Designing a nanobody against Vibrio chorismate mutase

The target is chorismate mutase from Vibrio: MARQTHHLDNVIARLLRDRGLIKHEIESYLKREVYHLQPNEIAKVKKYAMHFGLDAQGKLIEEILEIRRESLIHKLTHSAIETKPLSVA

The starting nanobody, numbered sequentially and not by an antibody scheme, is: QVQLQESGGGLVQAGGSLRLSCAASGSSISNYIVGWYRQAPGKQRELVAVITRRSTDYADSVKGRFTISRDNAKNTVYLQMDSLRPEDTAVYYCNALDYTNPPSEYWGQGTQVTVSS

Backbone model:
């Protein structure tokens, strides 16, 4: 997780702390659940760069991360995700 | 599962306009990244416009002439094509990609756009 502090990461971190996760578990959770791109996402990002340039690639990556952050915040706030601490493998 | 249904293609004179629609059924595509691709005979399929929740982008060849938009209440994405040129002749395809985890990707059947000179 390169040196970024996004305000929604801080919201997710607070929600995870409230569920009992500690700092390294929260960092691992964010890396896995927000920042890791799946193979078809990587393919789309590469196609974006080919057609629209590297600036558009960065915008697409930011949109992917925002969608994921918002989905996680919704789940952590409104859904019964396990009452035990989340796995951070 | 999402199904995409394209409409609005047809024959139009150069300088004319068409509006393509990509109507989704099955699930909301409000968080999906939706793109319009086109494929002319003998050419590779190319991405011409894309809409996300926060932004739009266009290929240089269509910038200023095409406008992509989304109506989430109708679960539909549009491509307004103005100042059409013969080189815009192609089959136009809608693509929707859900970037939540796990991701899903869907394609429409395509709609023919023919621009006469």
């Amino acid at each position: 997780m390169a040196r970024q502090t996004h305000h929604l990461d801080n919201v997710i971190a607070r929600l995870l702390r409230d569920r009992g996760l500690i700092k390294h578990e929260i960092e691992s959770y964010l890396k896995r659940e927000v920042y890791h791109l799946q193979p078809n996402e990587i393919a789309k990002v590469k196609k974006y760069a080919m057609h629209f340039g590297l600036d558009a690639q960065g915008k697409l990556i930011e949109e992917i991360l925002e969608i994921r952050r918002e989905s996680l915040i919704h789940k952590l706030t409104h859904s019964a995700i396990e009452t035990k601490p989340l796995s951070v493998a | 599962q999402v199904q995409l249904q394209e409409s609005g293609g047809g024959l139009v004179q150069a300088g004319g306009s068409l509006r393509l629609s990509c109507a989704a059924s099955g699930s909301s595509i409000s968080n999906y990244i939706v793109g319009w691709y086109r494929q002319a005979p003998g050419k590779q399929r190319e991405l011409v416009a894309v809409i996300t929740r926060r932004s739009t982008d266009y290929a240089d060849s269509v910038k200023g002439r095409f406008t992509i938009s989304r109506d989430n209440a109708k679960n539909t994405v549009y491509l307004q094509m103005d100042s059409l040129r013969p080189e815009d002749t192609a089959v136009y395809y809608c693509n929707a990609l859900d970037y939540t985890n796990p991701p899903s990707e869907y394609w429409g059947q395509g709609t023919q756009v023919t621009v006469s000179s």

Nothing here is measured at the bench; all structures and binding effects are computed predictions.

What happens if the binder takes R53->K, T56->S and Y99->M together? In CDR2, R53 forms a salt bridge with target E70 and T56 grazes target K59. In CDR3, Y99 rests against target E41 and I64, with a backbone hydrogen bond to target R68.

Predicted binding is about the same, so the starting design remains the incumbent, the best so far. Lysine keeps the salt bridge and adds a backbone hydrogen bond to target E63, serine makes no lasting contact, and methionine reproduces tyrosine's contacts. The replacements seem to preserve the chemistry that matters.

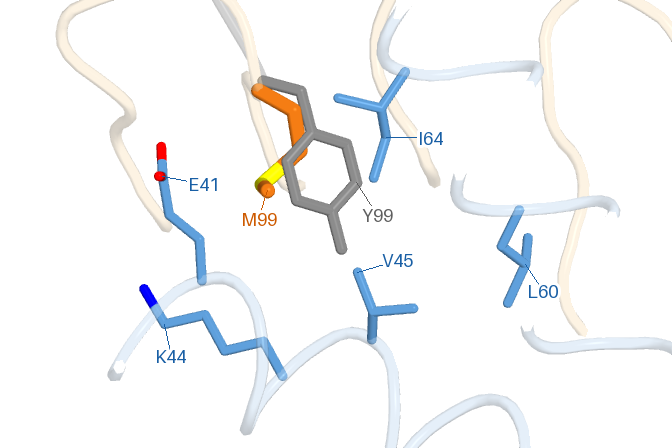
Y99->M, with the old side chain gray, the new one orange, and target E41, K44, V45, L60 and I64 blue. The close-ups each come from a single predicted structure, whose polar contacts are dashed; some don't hold up in repeat predictions, and the text doesn't count them.

How does R53->F fare, putting an aromatic ring in place of the partner of target E70?

It is predicted to weaken binding. The candidate cannot be placed reliably on the target, but a likely cause is that phenylalanine offers no charge to pair with the glutamate.

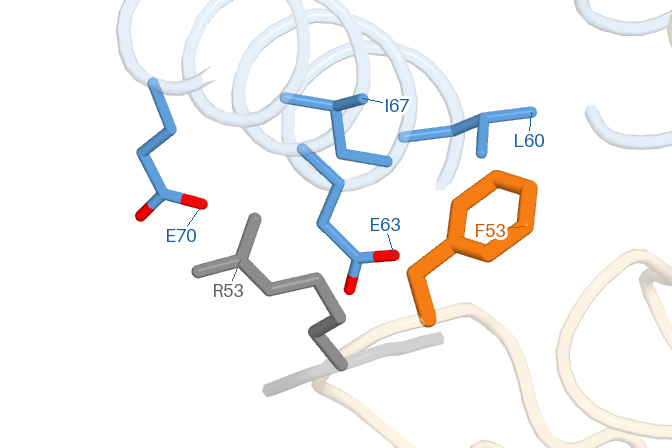
R53->F beside target L60, E63, I67 and E70.

Binder A59, in CDR2, only brushes target F52. What does A59->K do?

Predicted affinity falls, and no dependable pose emerges. A charged side chain may be poorly suited to this aromatic neighbor.

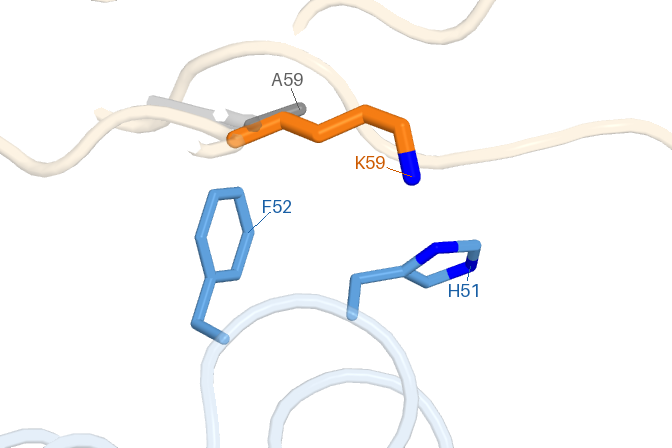
A59->K with target H51 and F52.

In CDR1, binder I33 lies against target L60. What follows from I33->R?

The change is predicted to destabilize the complex. The binding geometry is uncertain, though arginine plausibly spoils a hydrophobic contact by bringing in a charge that prefers water.

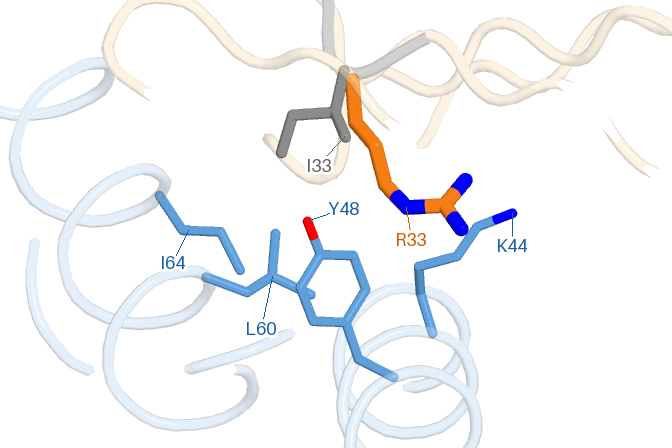
I33->R, overlaid on the earlier pose, with target K44, Y48, L60 and I64.

What about N95->R, at a CDR3 position that hydrogen bonds to target K44?

Predicted binding is weaker, with no trustworthy pose to inspect. Asparagine can accept a hydrogen bond from lysine, whereas the longer, positive arginine would probably repel it.

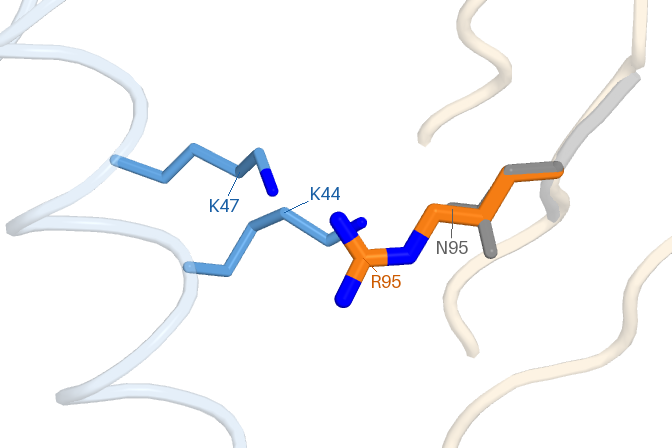
N95->R, overlaid on the earlier pose, with target K44 and K47.

Binder S55, in CDR2, makes glancing contact with target K59 and E63. How does S55->W compare?

Predicted affinity hardly moves, and the change is not kept. Tryptophan lies against target K59 and L60, and binder R54 gains a salt bridge to target E63. The contacts alone do not explain why these additions bring no benefit.

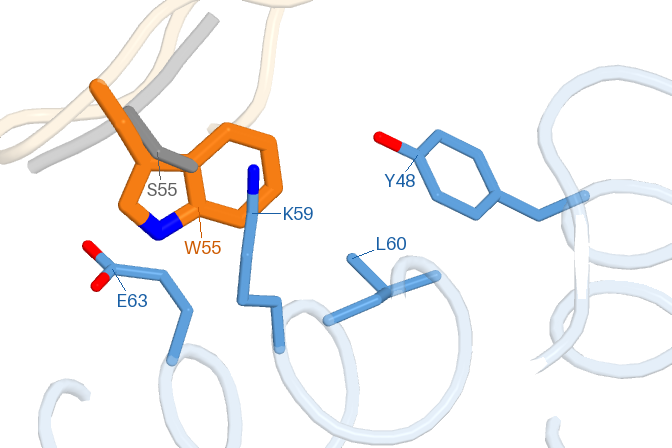
S55->W among target Y48, K59, L60 and E63.

What is the joint effect of D57->N, L97->H and P102->I? In CDR2, D57 touches target F52 and forms a salt bridge with target K59. In CDR3, L97 leans on target K44, while P102 has no steady partner.

The combination is predicted to strengthen binding, and all three changes enter the new incumbent. N57 stays against target F52 but trades the salt bridge for a hydrogen bond to target Y48. H97 keeps the contact with target K44 and adds a hydrogen bond to it, while I102 remains unengaged. The new hydrogen bonds may help, but no single change can be credited.

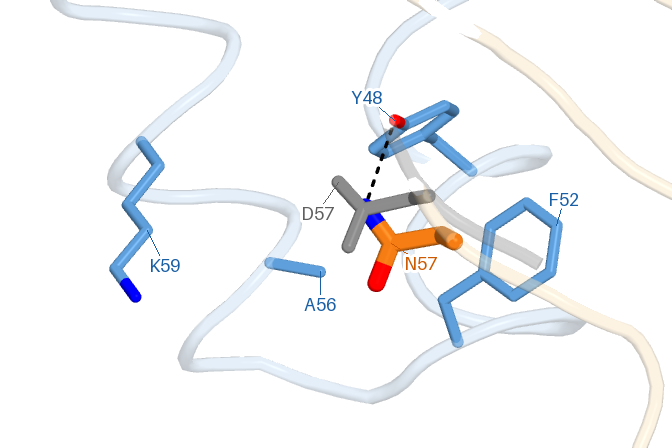
D57->N with target Y48, F52, A56 and K59.

Where do A59->W, Y99->M and P103->S lead? In this incumbent, A59 skims target F52 and P103, in CDR3, skims target N40. Binder Y99 now lies along target E63, I64 and I67, hydrogen bonding to the glutamate.

Predicted binding is essentially unchanged, and the incumbent stays. W59 meets target H51, S103 meets target N40, and M99 keeps the packing without the hydrogen bond. Binder R54 gains a backbone hydrogen bond to target E63, and binder I102 reaches target E41. Gains and losses may cancel. That tryptophan is tolerated here suggests lysine's trouble at binder position 59 is charge more than size.

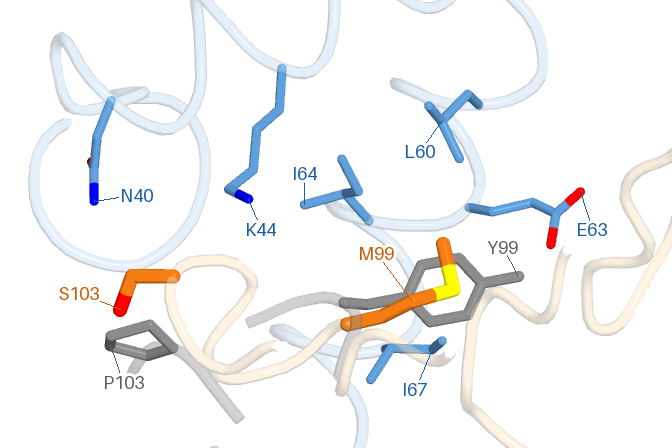
Y99->M and P103->S with target N40, K44, L60, E63, I64 and I67.

What comes of R54->A, Y58->D and N101->E? In CDR2, R54 contacts target E63 and pairs with target E66, while Y58 grazes target F52. In CDR3, N101 touches target Q38 and makes a backbone hydrogen bond to target N40.

Together they are predicted to destabilize the complex. A54 contacts target E63, with a backbone hydrogen bond, but loses the salt bridge. D58 still grazes target F52, and E101 only brushes target N40 and K44. The lost contacts could be responsible, as could a more negative binder facing a glutamate-rich surface.

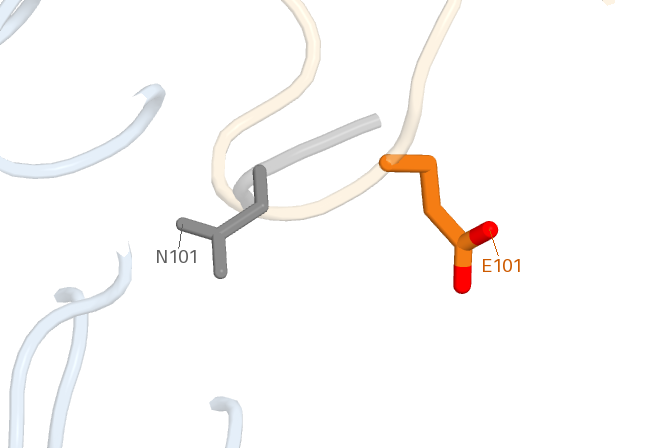
N101->E, with the old binder overlaid on the new pose and no target residue near enough to draw.

What does P103->A do by itself, given that the proline scarcely reaches target N40?

Predicted affinity rises, making this candidate the incumbent. A103 settles against target N40 and E41, and binder I102 now packs against target E41 and I64. Binder R54 gains a backbone hydrogen bond to target E63, although H97 loses its hydrogen bond to target K44. Removing proline's constraint may let CDR3 fit more closely. Serine might do likewise, with its effect masked by the accompanying changes.

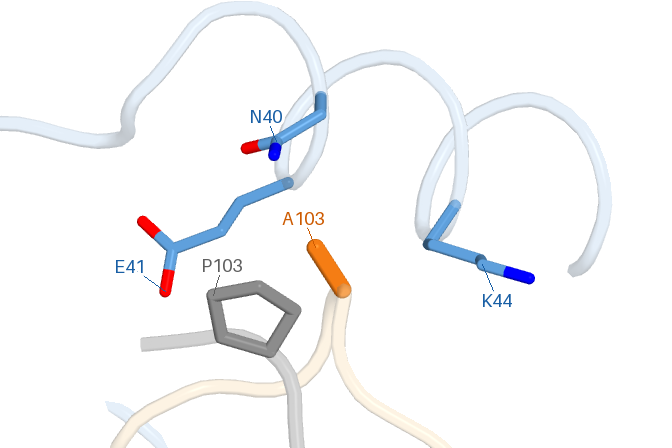
P103->A, with the old binder overlaid on the new pose, near target N40, E41 and K44.

Binder V50, in CDR2, sits against target Y48 and F52. What is the effect of V50->L?

Predicted binding is much weaker. Leucine touches the same rings, but binder N57 loses its hydrogen bond to target Y48, which instead bonds to binder H97 and contacts framework L47. The larger side chain appears to disturb a closely fitted patch.

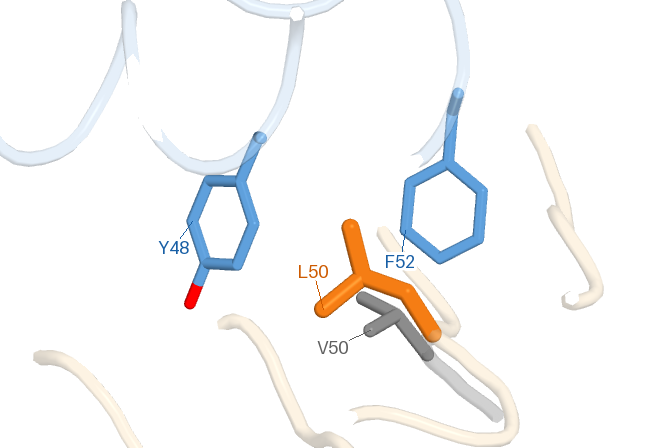
V50->L against target Y48 and F52.

Binder S104, in CDR3, has no persistent contact with the target. What happens with S104->R?

This change is predicted to stabilize the complex and is carried forward. Arginine finds no steady partner either, but binder I102 gains contact with target V45. An indirect effect on loop shape or overall charge is possible; the contacts do not settle the cause.

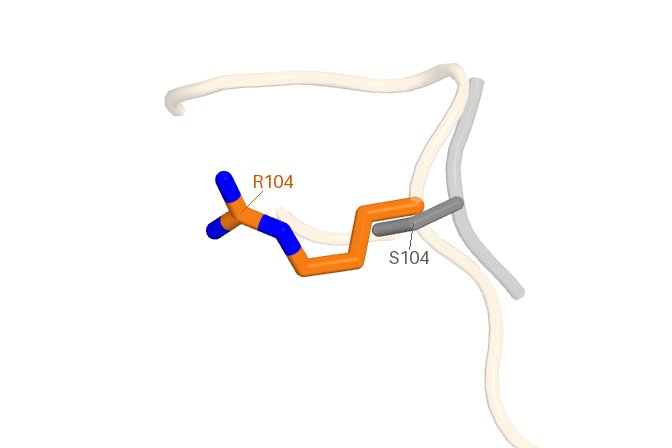
S104->R, with no target residue close enough to show.

How does R53->S fare? By now R53 lies against target E63 and I67, makes a backbone hydrogen bond to target E63, and forms salt bridges with target E66 and E70.

Predicted affinity falls. Serine keeps the backbone bond and adds another hydrogen bond to target E63, but the packing and salt bridges vanish. With lysine tolerated earlier and phenylalanine not, this position seems to need a long, positive side chain.

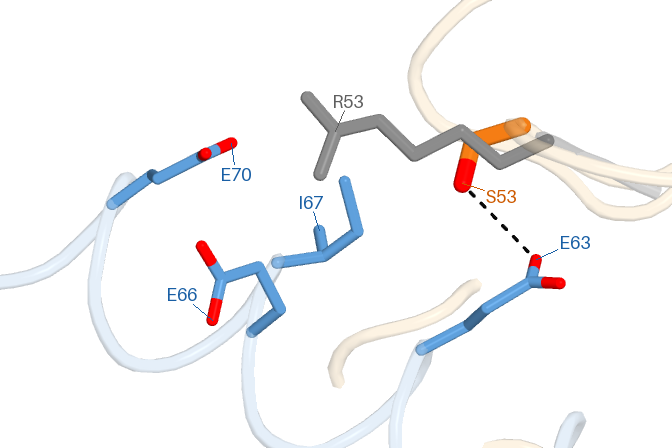
R53->S with target E63, E66, I67 and E70.

What if V50->T gives the residue touching target Y48 and F52 a hydroxyl at nearly the same size?

The change is predicted to weaken binding. Threonine keeps the ring contacts and hydrogen bonds to target Y48, while binder I102 loses target V45. The new bond may not repay the cost of burying a polar group. Taken with leucine's result, this suggests that both shape and hydrophobicity matter.

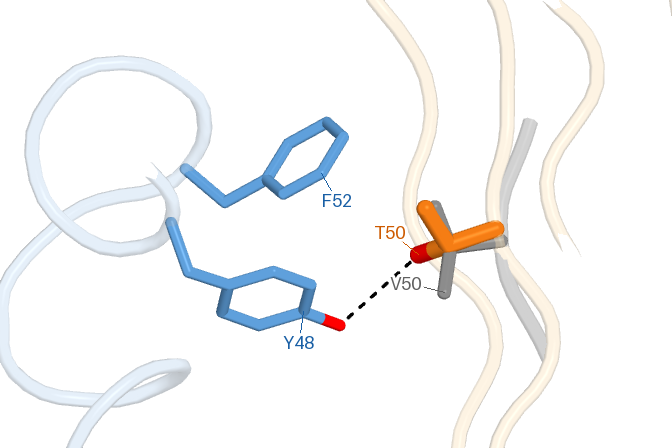
V50->T beside target Y48 and F52.

What does restoring the original residue with I102->P do? The isoleucine now nestles among target E41, K44, V45 and I64, with a backbone hydrogen bond to the glutamate.

Predicted affinity falls sharply. Proline retains only packing against target E41. Binder A103 loses target N40, and binder R53 loses its packing against target E63 and its salt bridge to target E66. Isoleucine probably anchors the loop in this design, a role that proline, compact and lacking a backbone NH, fills poorly.

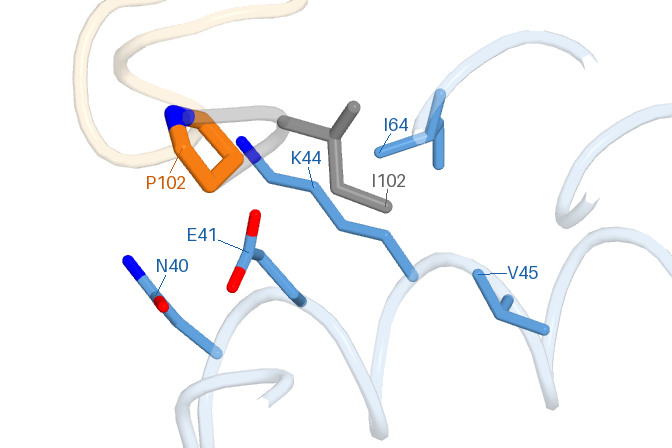
I102->P with target N40, E41, K44, V45 and I64.

What results from N57->G, N101->T and I102->Y together? N57 hydrogen bonds to target Y48 and touches target F52, N101 rests on target E41, and I102 contacts target E41, K44, V45 and I64.

The candidate is predicted to destabilize the complex greatly, and its pose is too uncertain to read contacts from. Glycine removes an interacting side chain and tyrosine may be too bulky for the isoleucine's site, but the three effects cannot be separated.

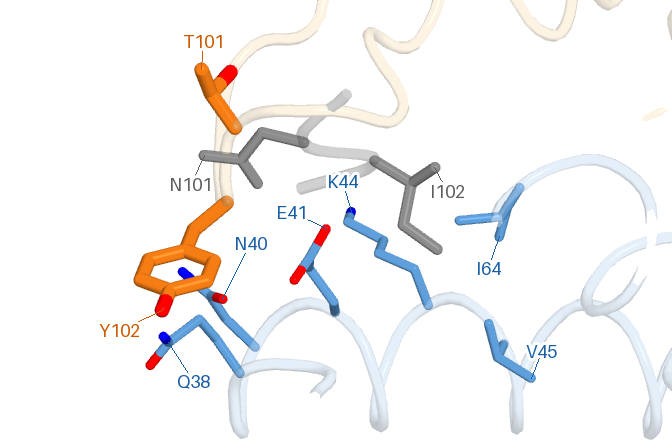
I102->Y and N101->T, overlaid on the earlier pose, with target Q38, N40, E41, K44, V45 and I64.

The best design overall carries D57->N, L97->H, P102->I, P103->A and S104->R. Its predicted binding is far stronger than the starting nanobody's, and its interface is modelled with moderate confidence.

Its sequence is: QVQLQESGGGLVQAGGSLRLSCAASGSSISNYIVGWYRQAPGKQRELVAVITRRSTNYADSVKGRFTISRDNAKNTVYLQMDSLRPEDTAVYYCNAHDYTNIAREYWGQGTQVTVSS

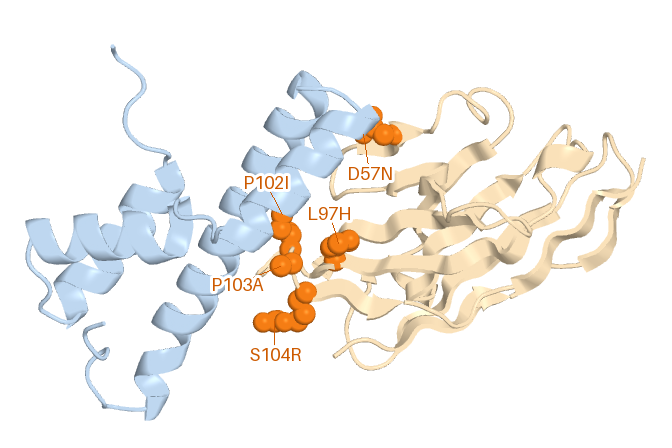
The whole final complex, with the target pale blue, the binder pale orange, and side chains that differ from the start as orange spheres.

Against this helical surface, the predictions favor a long, positive side chain at binder position 53, facing target E66 and E70, with binder R54 alongside. At target Y48 and F52 they favor a compact, nonpolar valine at binder position 50, accompanied by the hydrogen-bonding N57. In CDR3 they favor isoleucine at 102, reaching target V45 and I64, followed by a small alanine at 103 and, for less clear reasons, arginine at 104. In support, binder I33 covers target L60, binder H97 and E105 engage target K44, and tyrosine or apparently methionine at binder position 99 covers target I64 and I67.

The predictions argue against arginine at binder positions 33 and 95, lysine at 59, loss of the charge at 53, a larger or more polar residue at 50, and proline at 102 or 103. They also caution against judging a change by its own contacts alone, since some of the largest effects come with shifts in what other binder residues touch.